The site on this target, the DjlA N-terminal domain-containing co-chaperone from Rhodobacterales, mixes greasy helical surfaces with loops and charged side chains. A binder has to cover the nonpolar patches without stranding the polar groups beside them.

Target sequence: MWHKILKIFDSEQEMNDITGAEAIAAILVRAAKTDGVYTESEIRLIDTILSKQMQFGIENALKLRSRGEILEREINDNVQLTRIIKNEIPYENRHELVQQLWQIIMDDEIRTPEENKLMRVLVHLLGINDVQSAKARSKALMLKKQKTNLTQKEH

Starting design, a 77-residue helical minibinder: QTELISFIGSAYFYYQEKARKGEITEEDLKEMERILESSVKKAEEFEKEAKTEEEKKTLFNLKFALKIFFRLIKKLQ

The predicted pose of the binder on its target:
Amino acid sequence: MWHKILKIFDSEQEMNDITGAEAIAAILVRAAKTDGVYTESEIRLIDTILSKQMQFGIENALKLRSRGEILEREINDNVQLTRIIKNEIPYENRHELVQQLWQIIMDDEIRTPEENKLMRVLVHLLGINDVQSAKARSKALMLKKQKTNLTQKEH
Amino acid sequence: QTELISFIGSAYFYYQEKARKGEITEEDLKEMERILESSVKKAEEFEKEAKTEEEKKTLFNLKFALKIFFRLIKKLQ
Repeated sequence: MWHKILKIFDSEQEMNDITGAEAIAAILVRAAKTDGVYTESEIRLIDTILSKQMQFGIENALKLRSRGEILEREINDNVQLTRIIKNEIPYENRHELVQQLWQIIMDDEIRTPEENKLMRVLVHLLGINDVQSAKARSKALMLKKQKTNLTQKEH
Repeated sequence: QTELISFIGSAYFYYQEKARKGEITEEDLKEMERILESSVKKAEEFEKEAKTEEEKKTLFNLKFALKIFFRLIKKLQ
């Protein structure tokens, strides 16, 4: 039974105690907390991101974010978290993660040096170059503007 | 297929919490094995039909959820 099941996993044999999903959740939480304010808007954004990224529903996203909050407090080392992500998450999905990190950073309207420094570090550790990070940032800004326009129309 | 991913995720968190409390029984392990085996069969069928980039992303997420669930089972044995 187990040897047949292992075929589906493309022969990868990583036995991490922390899953790539949990590491993603921890990184998203860290980005949200960088300026010292962890808002309900950022929490809802993280839950939406996790639900859409993992495709496992909002209730599981809430549970995953809760795990991410614990891990964010326990693991200060961005190298450790991003290594787990790189080992388990393909480049294309890591590119999307960088966009999602930019969405979180932009949510509170506050520009801080700490947020910019964190993004530079995370983008580098995830193996995403500056050109791709700039494209991800532009897309995040565009999505934020679309969200703002929809909210104004509904009123 | 996203419904299957959600089911596996729910099962994972249910059994993970039960394991954290030291409450996993032999019957729980048997049920987890049945869930994994059934879900792997469904994933294999979906893999044969997955063609679009969206379907390939869903297949990746399904395999990822199955890997996490399998790791939990192995940890408990």

All structures and binding changes here are computed, and none has been measured at the bench. Mutations always refer to the binder. Each variant is made from the current lead, initially the starting design, and replaces it only if predicted to bind better.

The predicted affinity conferred by F60N trails that of the current lead. On binder helix 3, F60 rests against target P90, whereas asparagine finds no lasting partner. Aromatic rings stack well on proline, and new contacts elsewhere apparently do not make up for the loss.

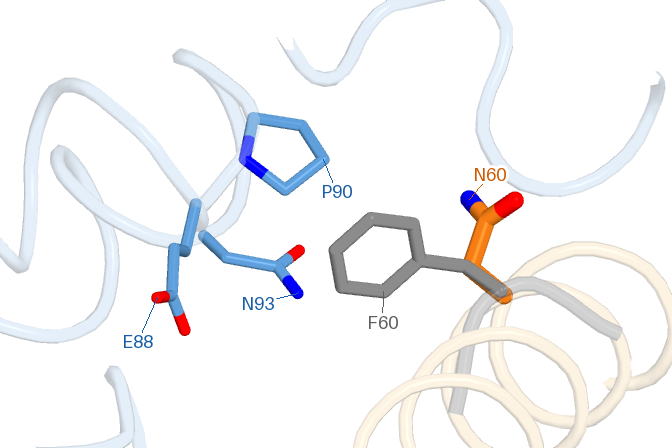
F60N near target E88, P90 and N93, with the old side chain gray, the new one orange and target residues blue. Throughout, dashed lines are the polar contacts of just the one model drawn; the description keeps to bonds found in a majority of the models.

When Y12A and R71L are introduced together, modelled binding is greatly weakened. Binder Y12, on helix 1, only grazes target E22, while R71, on helix 3, forms a salt bridge with target E88. Leucine cannot supply that charge, but the variant has no reliable bound structure and the two effects cannot be separated.

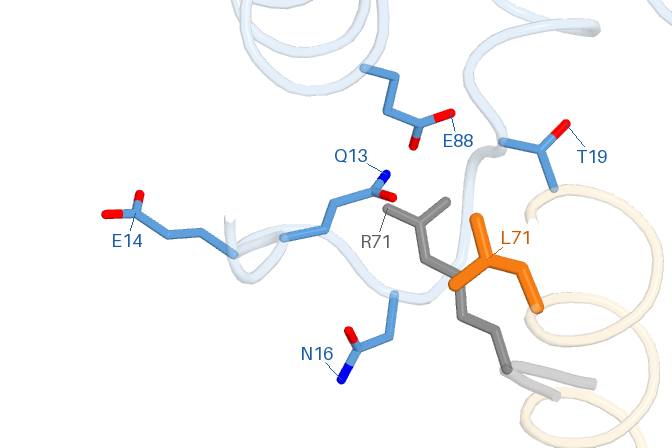
R71L near target N16, T19 and E88.

Introducing S6N and E37F raises predicted affinity, and this variant becomes the current lead. On helix 1, the hydrogen bond from binder position 6 moves from the backbone of target F56 to that of G57, and the asparagine adds one to target N60. On helix 2, E37 touched only target M1, while phenylalanine also covers W2 and I5. An amide suits the polar site and a ring the greasy one, so either may be responsible.

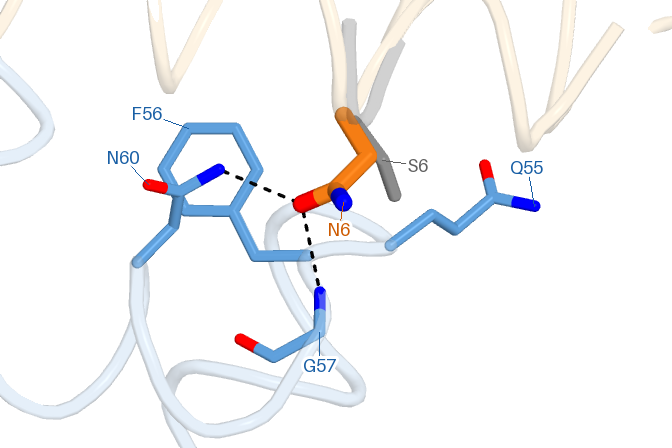
S6N beside target Q55, F56, G57 and N60.

Following E33D and K63H, computed binding is about the same, and neither is kept. Shortening binder E33 on helix 2 removes its contact with target W2. On helix 3, histidine still meets target I8 but gives up the lysine's salt bridge to target D10. Both lost interactions appear dispensable.

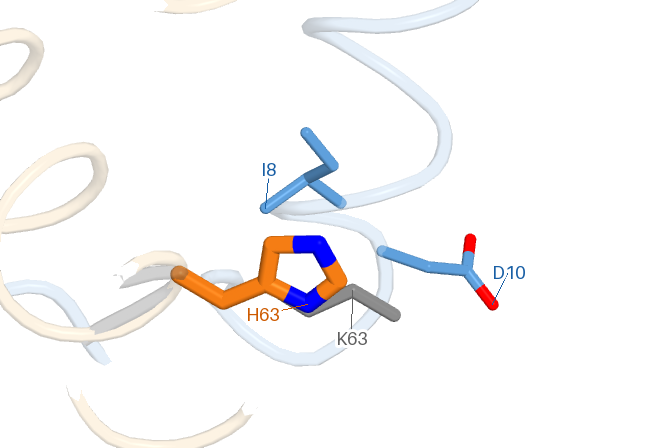
K63H with target I8 and D10.

Under the R71L variant, interaction with the target is predicted to be disfavoured. Leucine keeps the arginine's contact with target M15 but loses the bridge to E88, suggesting that the charge pair matters. The larger drop in combination with Y12A hints that binder Y12 is useful too, although the lead has changed in between.

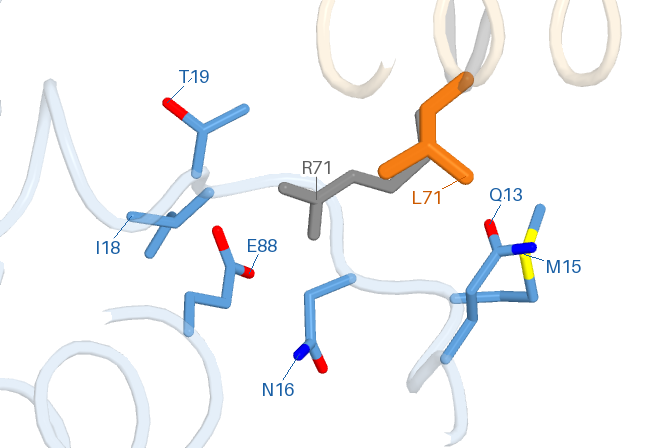
R71L near target M15, T19 and E88.

V40F, compared with the current lead, produces tighter predicted binding and is carried forward. The valine on binder helix 2 touched target I5 and I8. Phenylalanine keeps these and reaches M1, K4 and F9, probably covering nonpolar surface that valine left open. Binder K41 also settles against target M1, while binder K63 leaves target I8.

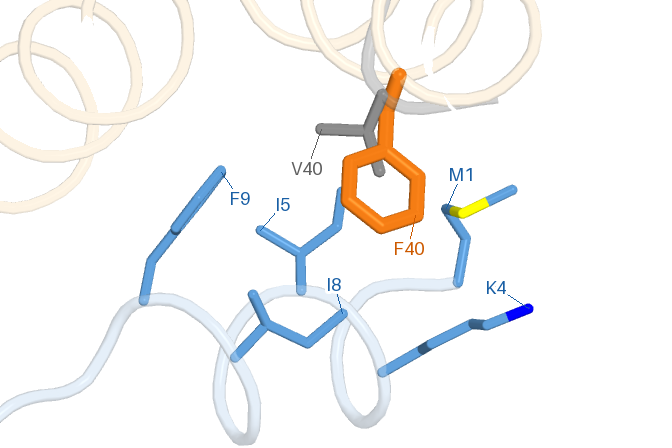
V40F against target M1, K4, I5, I8 and F9.

The modelled affinity conferred by F60L falls below that of the current lead. Leucine, like asparagine before it, fails to hold the contact with target P90. Hydrophobicity alone seems insufficient here, which points to the reach or flat face of the ring.

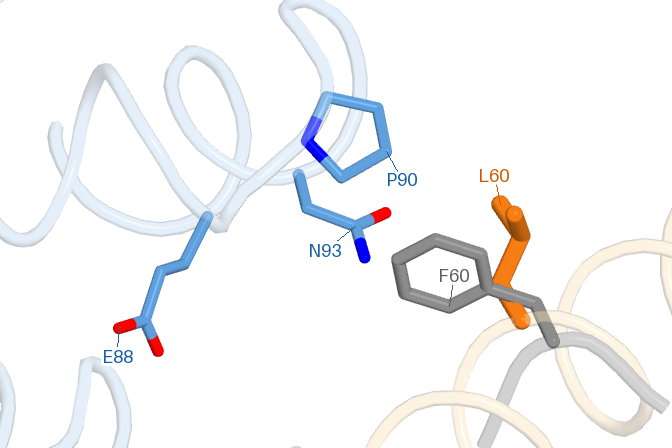
F60L near target E88, P90 and N93.

When N6F and F64K are introduced, predicted binding drops sharply. Binder N6 had hydrogen bonded to target G57 and N60, which a phenyl side chain cannot do. F64, on helix 3, lay against target G20, A21, M54 and E88, a largely nonpolar spot where lysine could be costly to bury. No dependable complex emerges, and either mutation might be the cause.

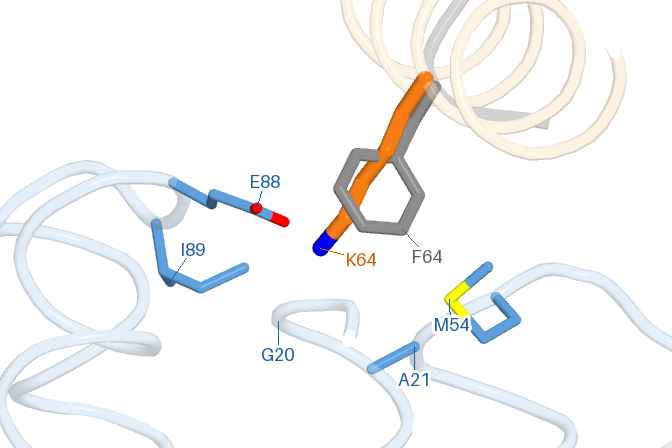
F64K, laid onto the earlier design's pose, with target G20, A21, M54, E88 and I89.

Introducing K41I and R71Q lowers the expected affinity. Isoleucine loses the contact that binder K41 made with target M1, and glutamine merely brushes target T19 and E88. A neutral amide cannot replace the salt bridge, which fits the R71L result, though K41I may share the cost.

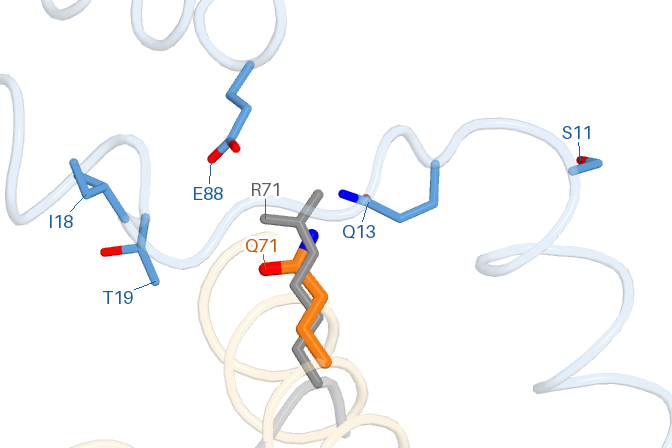
R71Q near target I18, T19 and E88.

Following F13V, computed binding is greatly reduced. From binder helix 1, F13 spread across target F56, N60, K63 and L64. Valine is probably too short to span this surface, and the variant can no longer be placed on the target with confidence.

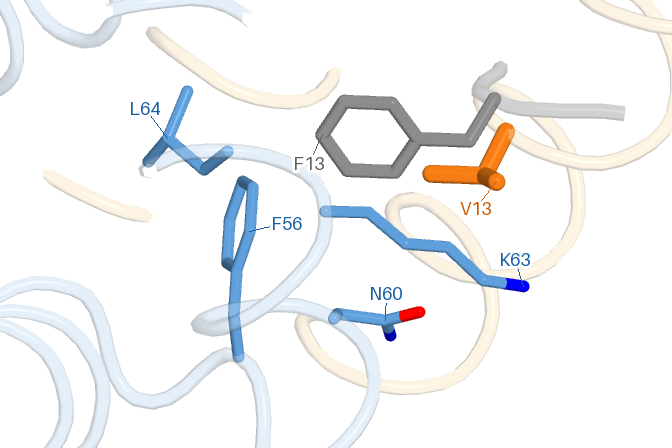
F13V facing target F56, N60, K63 and L64.

With F37M and R71E, interaction with the target is predicted to be strongly disfavoured. Methionine retains target M1 and W2 but loses I5. Glutamate at binder position 71 has no stable partner and puts a negative charge where arginine paired with target E88. Repulsion is plausible, but its share is not isolated.

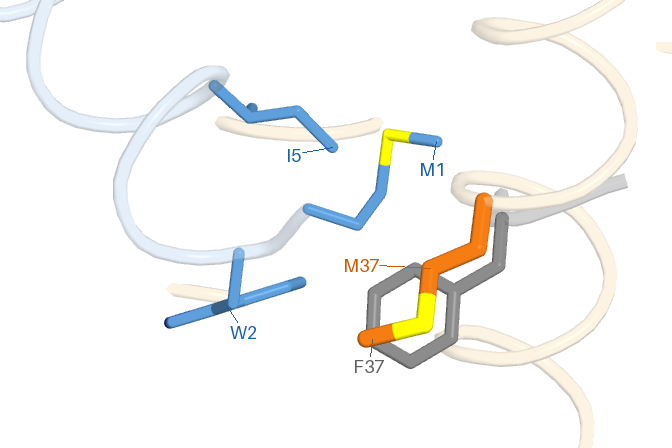
F37M against target M1, W2 and I5.

L66F with F70L, compared with the current lead, produces much looser modelled binding. On binder helix 3, the new F66 adds target I5 to the existing F9 contact. Position 70, however, goes from covering target W2, I5, L6 and F9 to touching W2 alone. The pair suggests that a ring one turn away is no substitute for F70, although F66 could itself be disruptive.

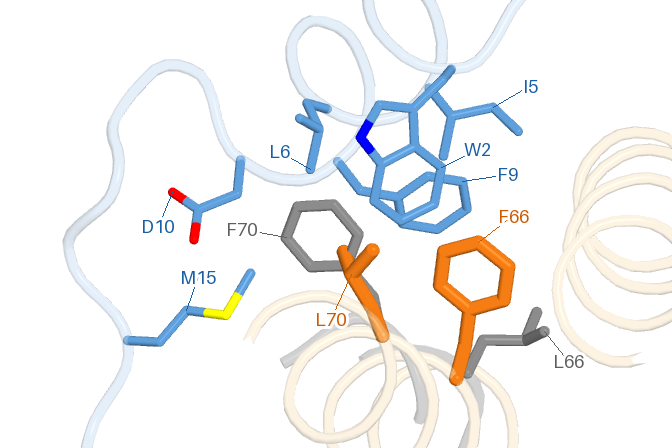
L66F and F70L with target W2, I5, L6 and F9.

The predicted affinity conferred by G9W exceeds that of the current lead, so the mutation is kept. Glycine on binder helix 1 scarcely met target F56 and N60. Tryptophan lies against both and reaches target A21, apparently filling a vacant space. Binder I5 and F13 lose contact with target F56 as N6 gains it, and binder R71 adds a hydrogen bond to the backbone of target N16.

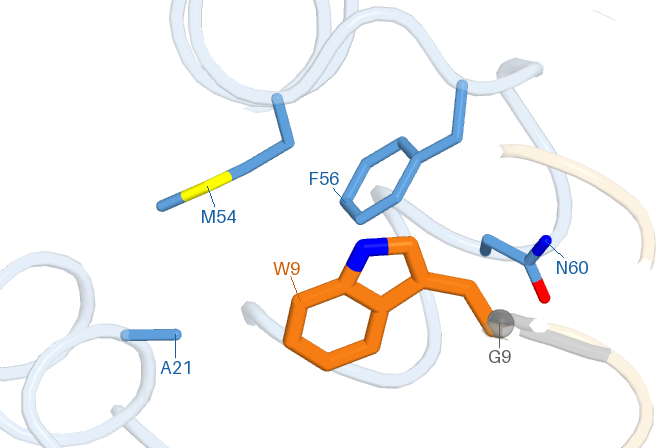
G9W among target A21, M54, F56 and N60.

When S10L is introduced, computed binding is essentially unchanged, and the serine stays. Binder S10 hydrogen bonds to target N60. Leucine instead leans on target E59 and N60, with a backbone hydrogen bond to the latter, and binder K67 gains a salt bridge to target E12. The exchange seems to be an even one.

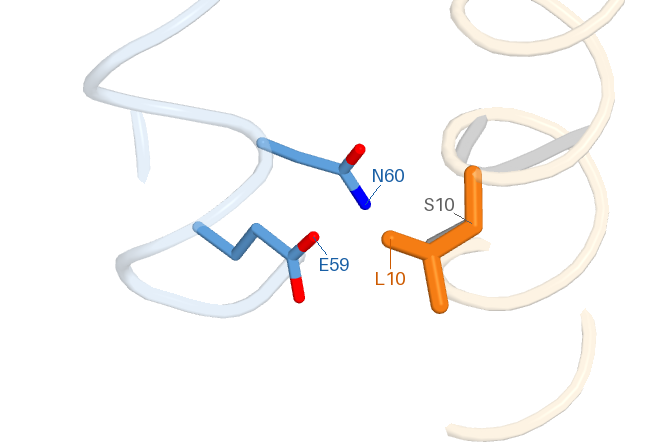
S10L beside target E59 and N60.

Introducing K57R keeps predicted affinity about level, and it is not adopted. The lysine on binder helix 3 has only marginal contact with target K52, Q55 and E96. Arginine forms a salt bridge with E96, and binder K67 pairs with target E12. These bridges bring no clear benefit, perhaps because water competes for the charges.

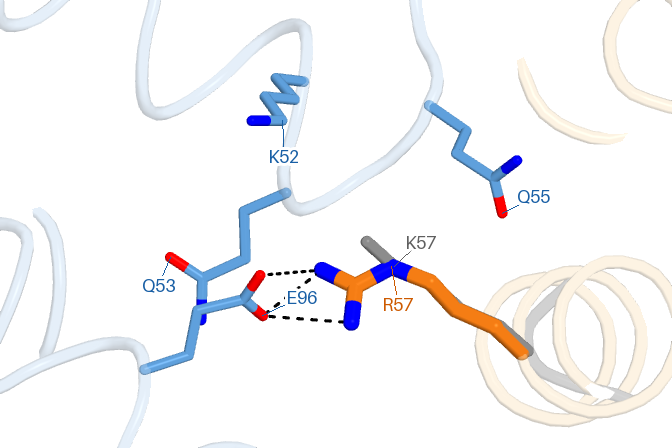
K57R near target K52, Q53, Q55 and E96.

Following E26K and K41E, modelled binding is practically unaltered, and the current lead stands. Both lie on binder helix 2. Position 26 stays clear of the target with either charge, and glutamate at 41 touches target M1 as lysine did. That contact may rely on a long, unbranched side chain more than on charge.

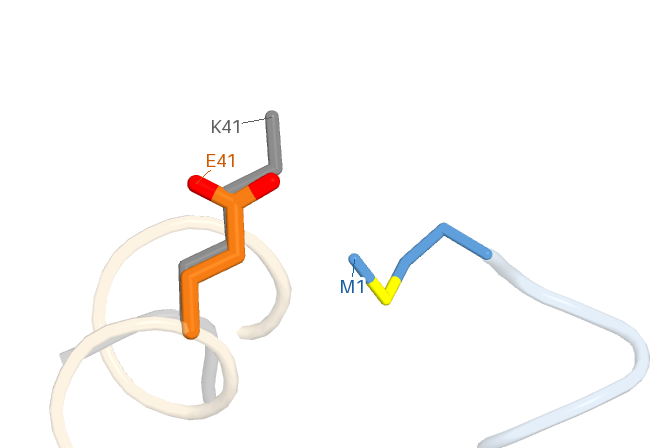
K41E beside target M1.

The best design overall carries S6N, G9W, E37F and V40F, and is predicted to bind far better than the start, with a confidently modelled interface.

Final design: QTELINFIWSAYFYYQEKARKGEITEEDLKEMERILFSSFKKAEEFEKEAKTEEEKKTLFNLKFALKIFFRLIKKLQ

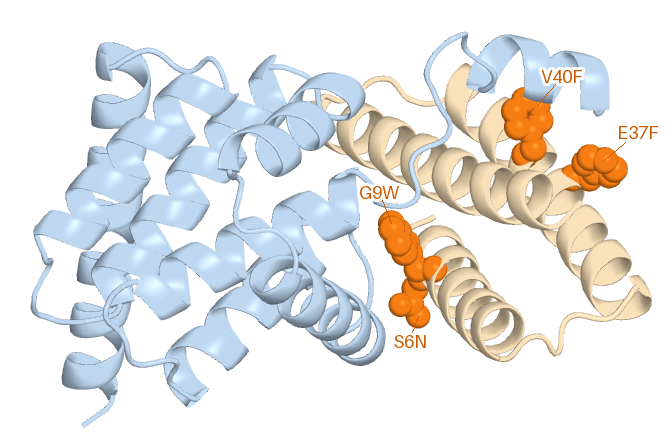
The whole final complex, with the target pale blue, the binder pale orange and side chains that differ from the start as orange spheres.

For this target, the predictions favour broad aromatic coverage. The nonpolar face running from target M1 to F9 suits phenylalanine at binder position 40, and probably at 37 and 70, which were changed only in pairs. The region around target F56, N60 and L64 suits tryptophan at binder position 9 and phenylalanine at 13. Target P90 prefers a ring at binder position 60, and binder F64, against target A21 and M54, is best left in place, though it was never tested alone.

Among polar groups, the predictions favour arginine at binder position 71 opposite target E88 and, less certainly, asparagine at 6 beside target G57 and N60. The tested changes at binder positions 10, 26, 33, 57 and 63, and charge reversal at 41, make little computed difference. The things to avoid are shrinking the interface aromatics, neutralising or reversing binder R71, and assuming that any added salt bridge will improve predicted affinity.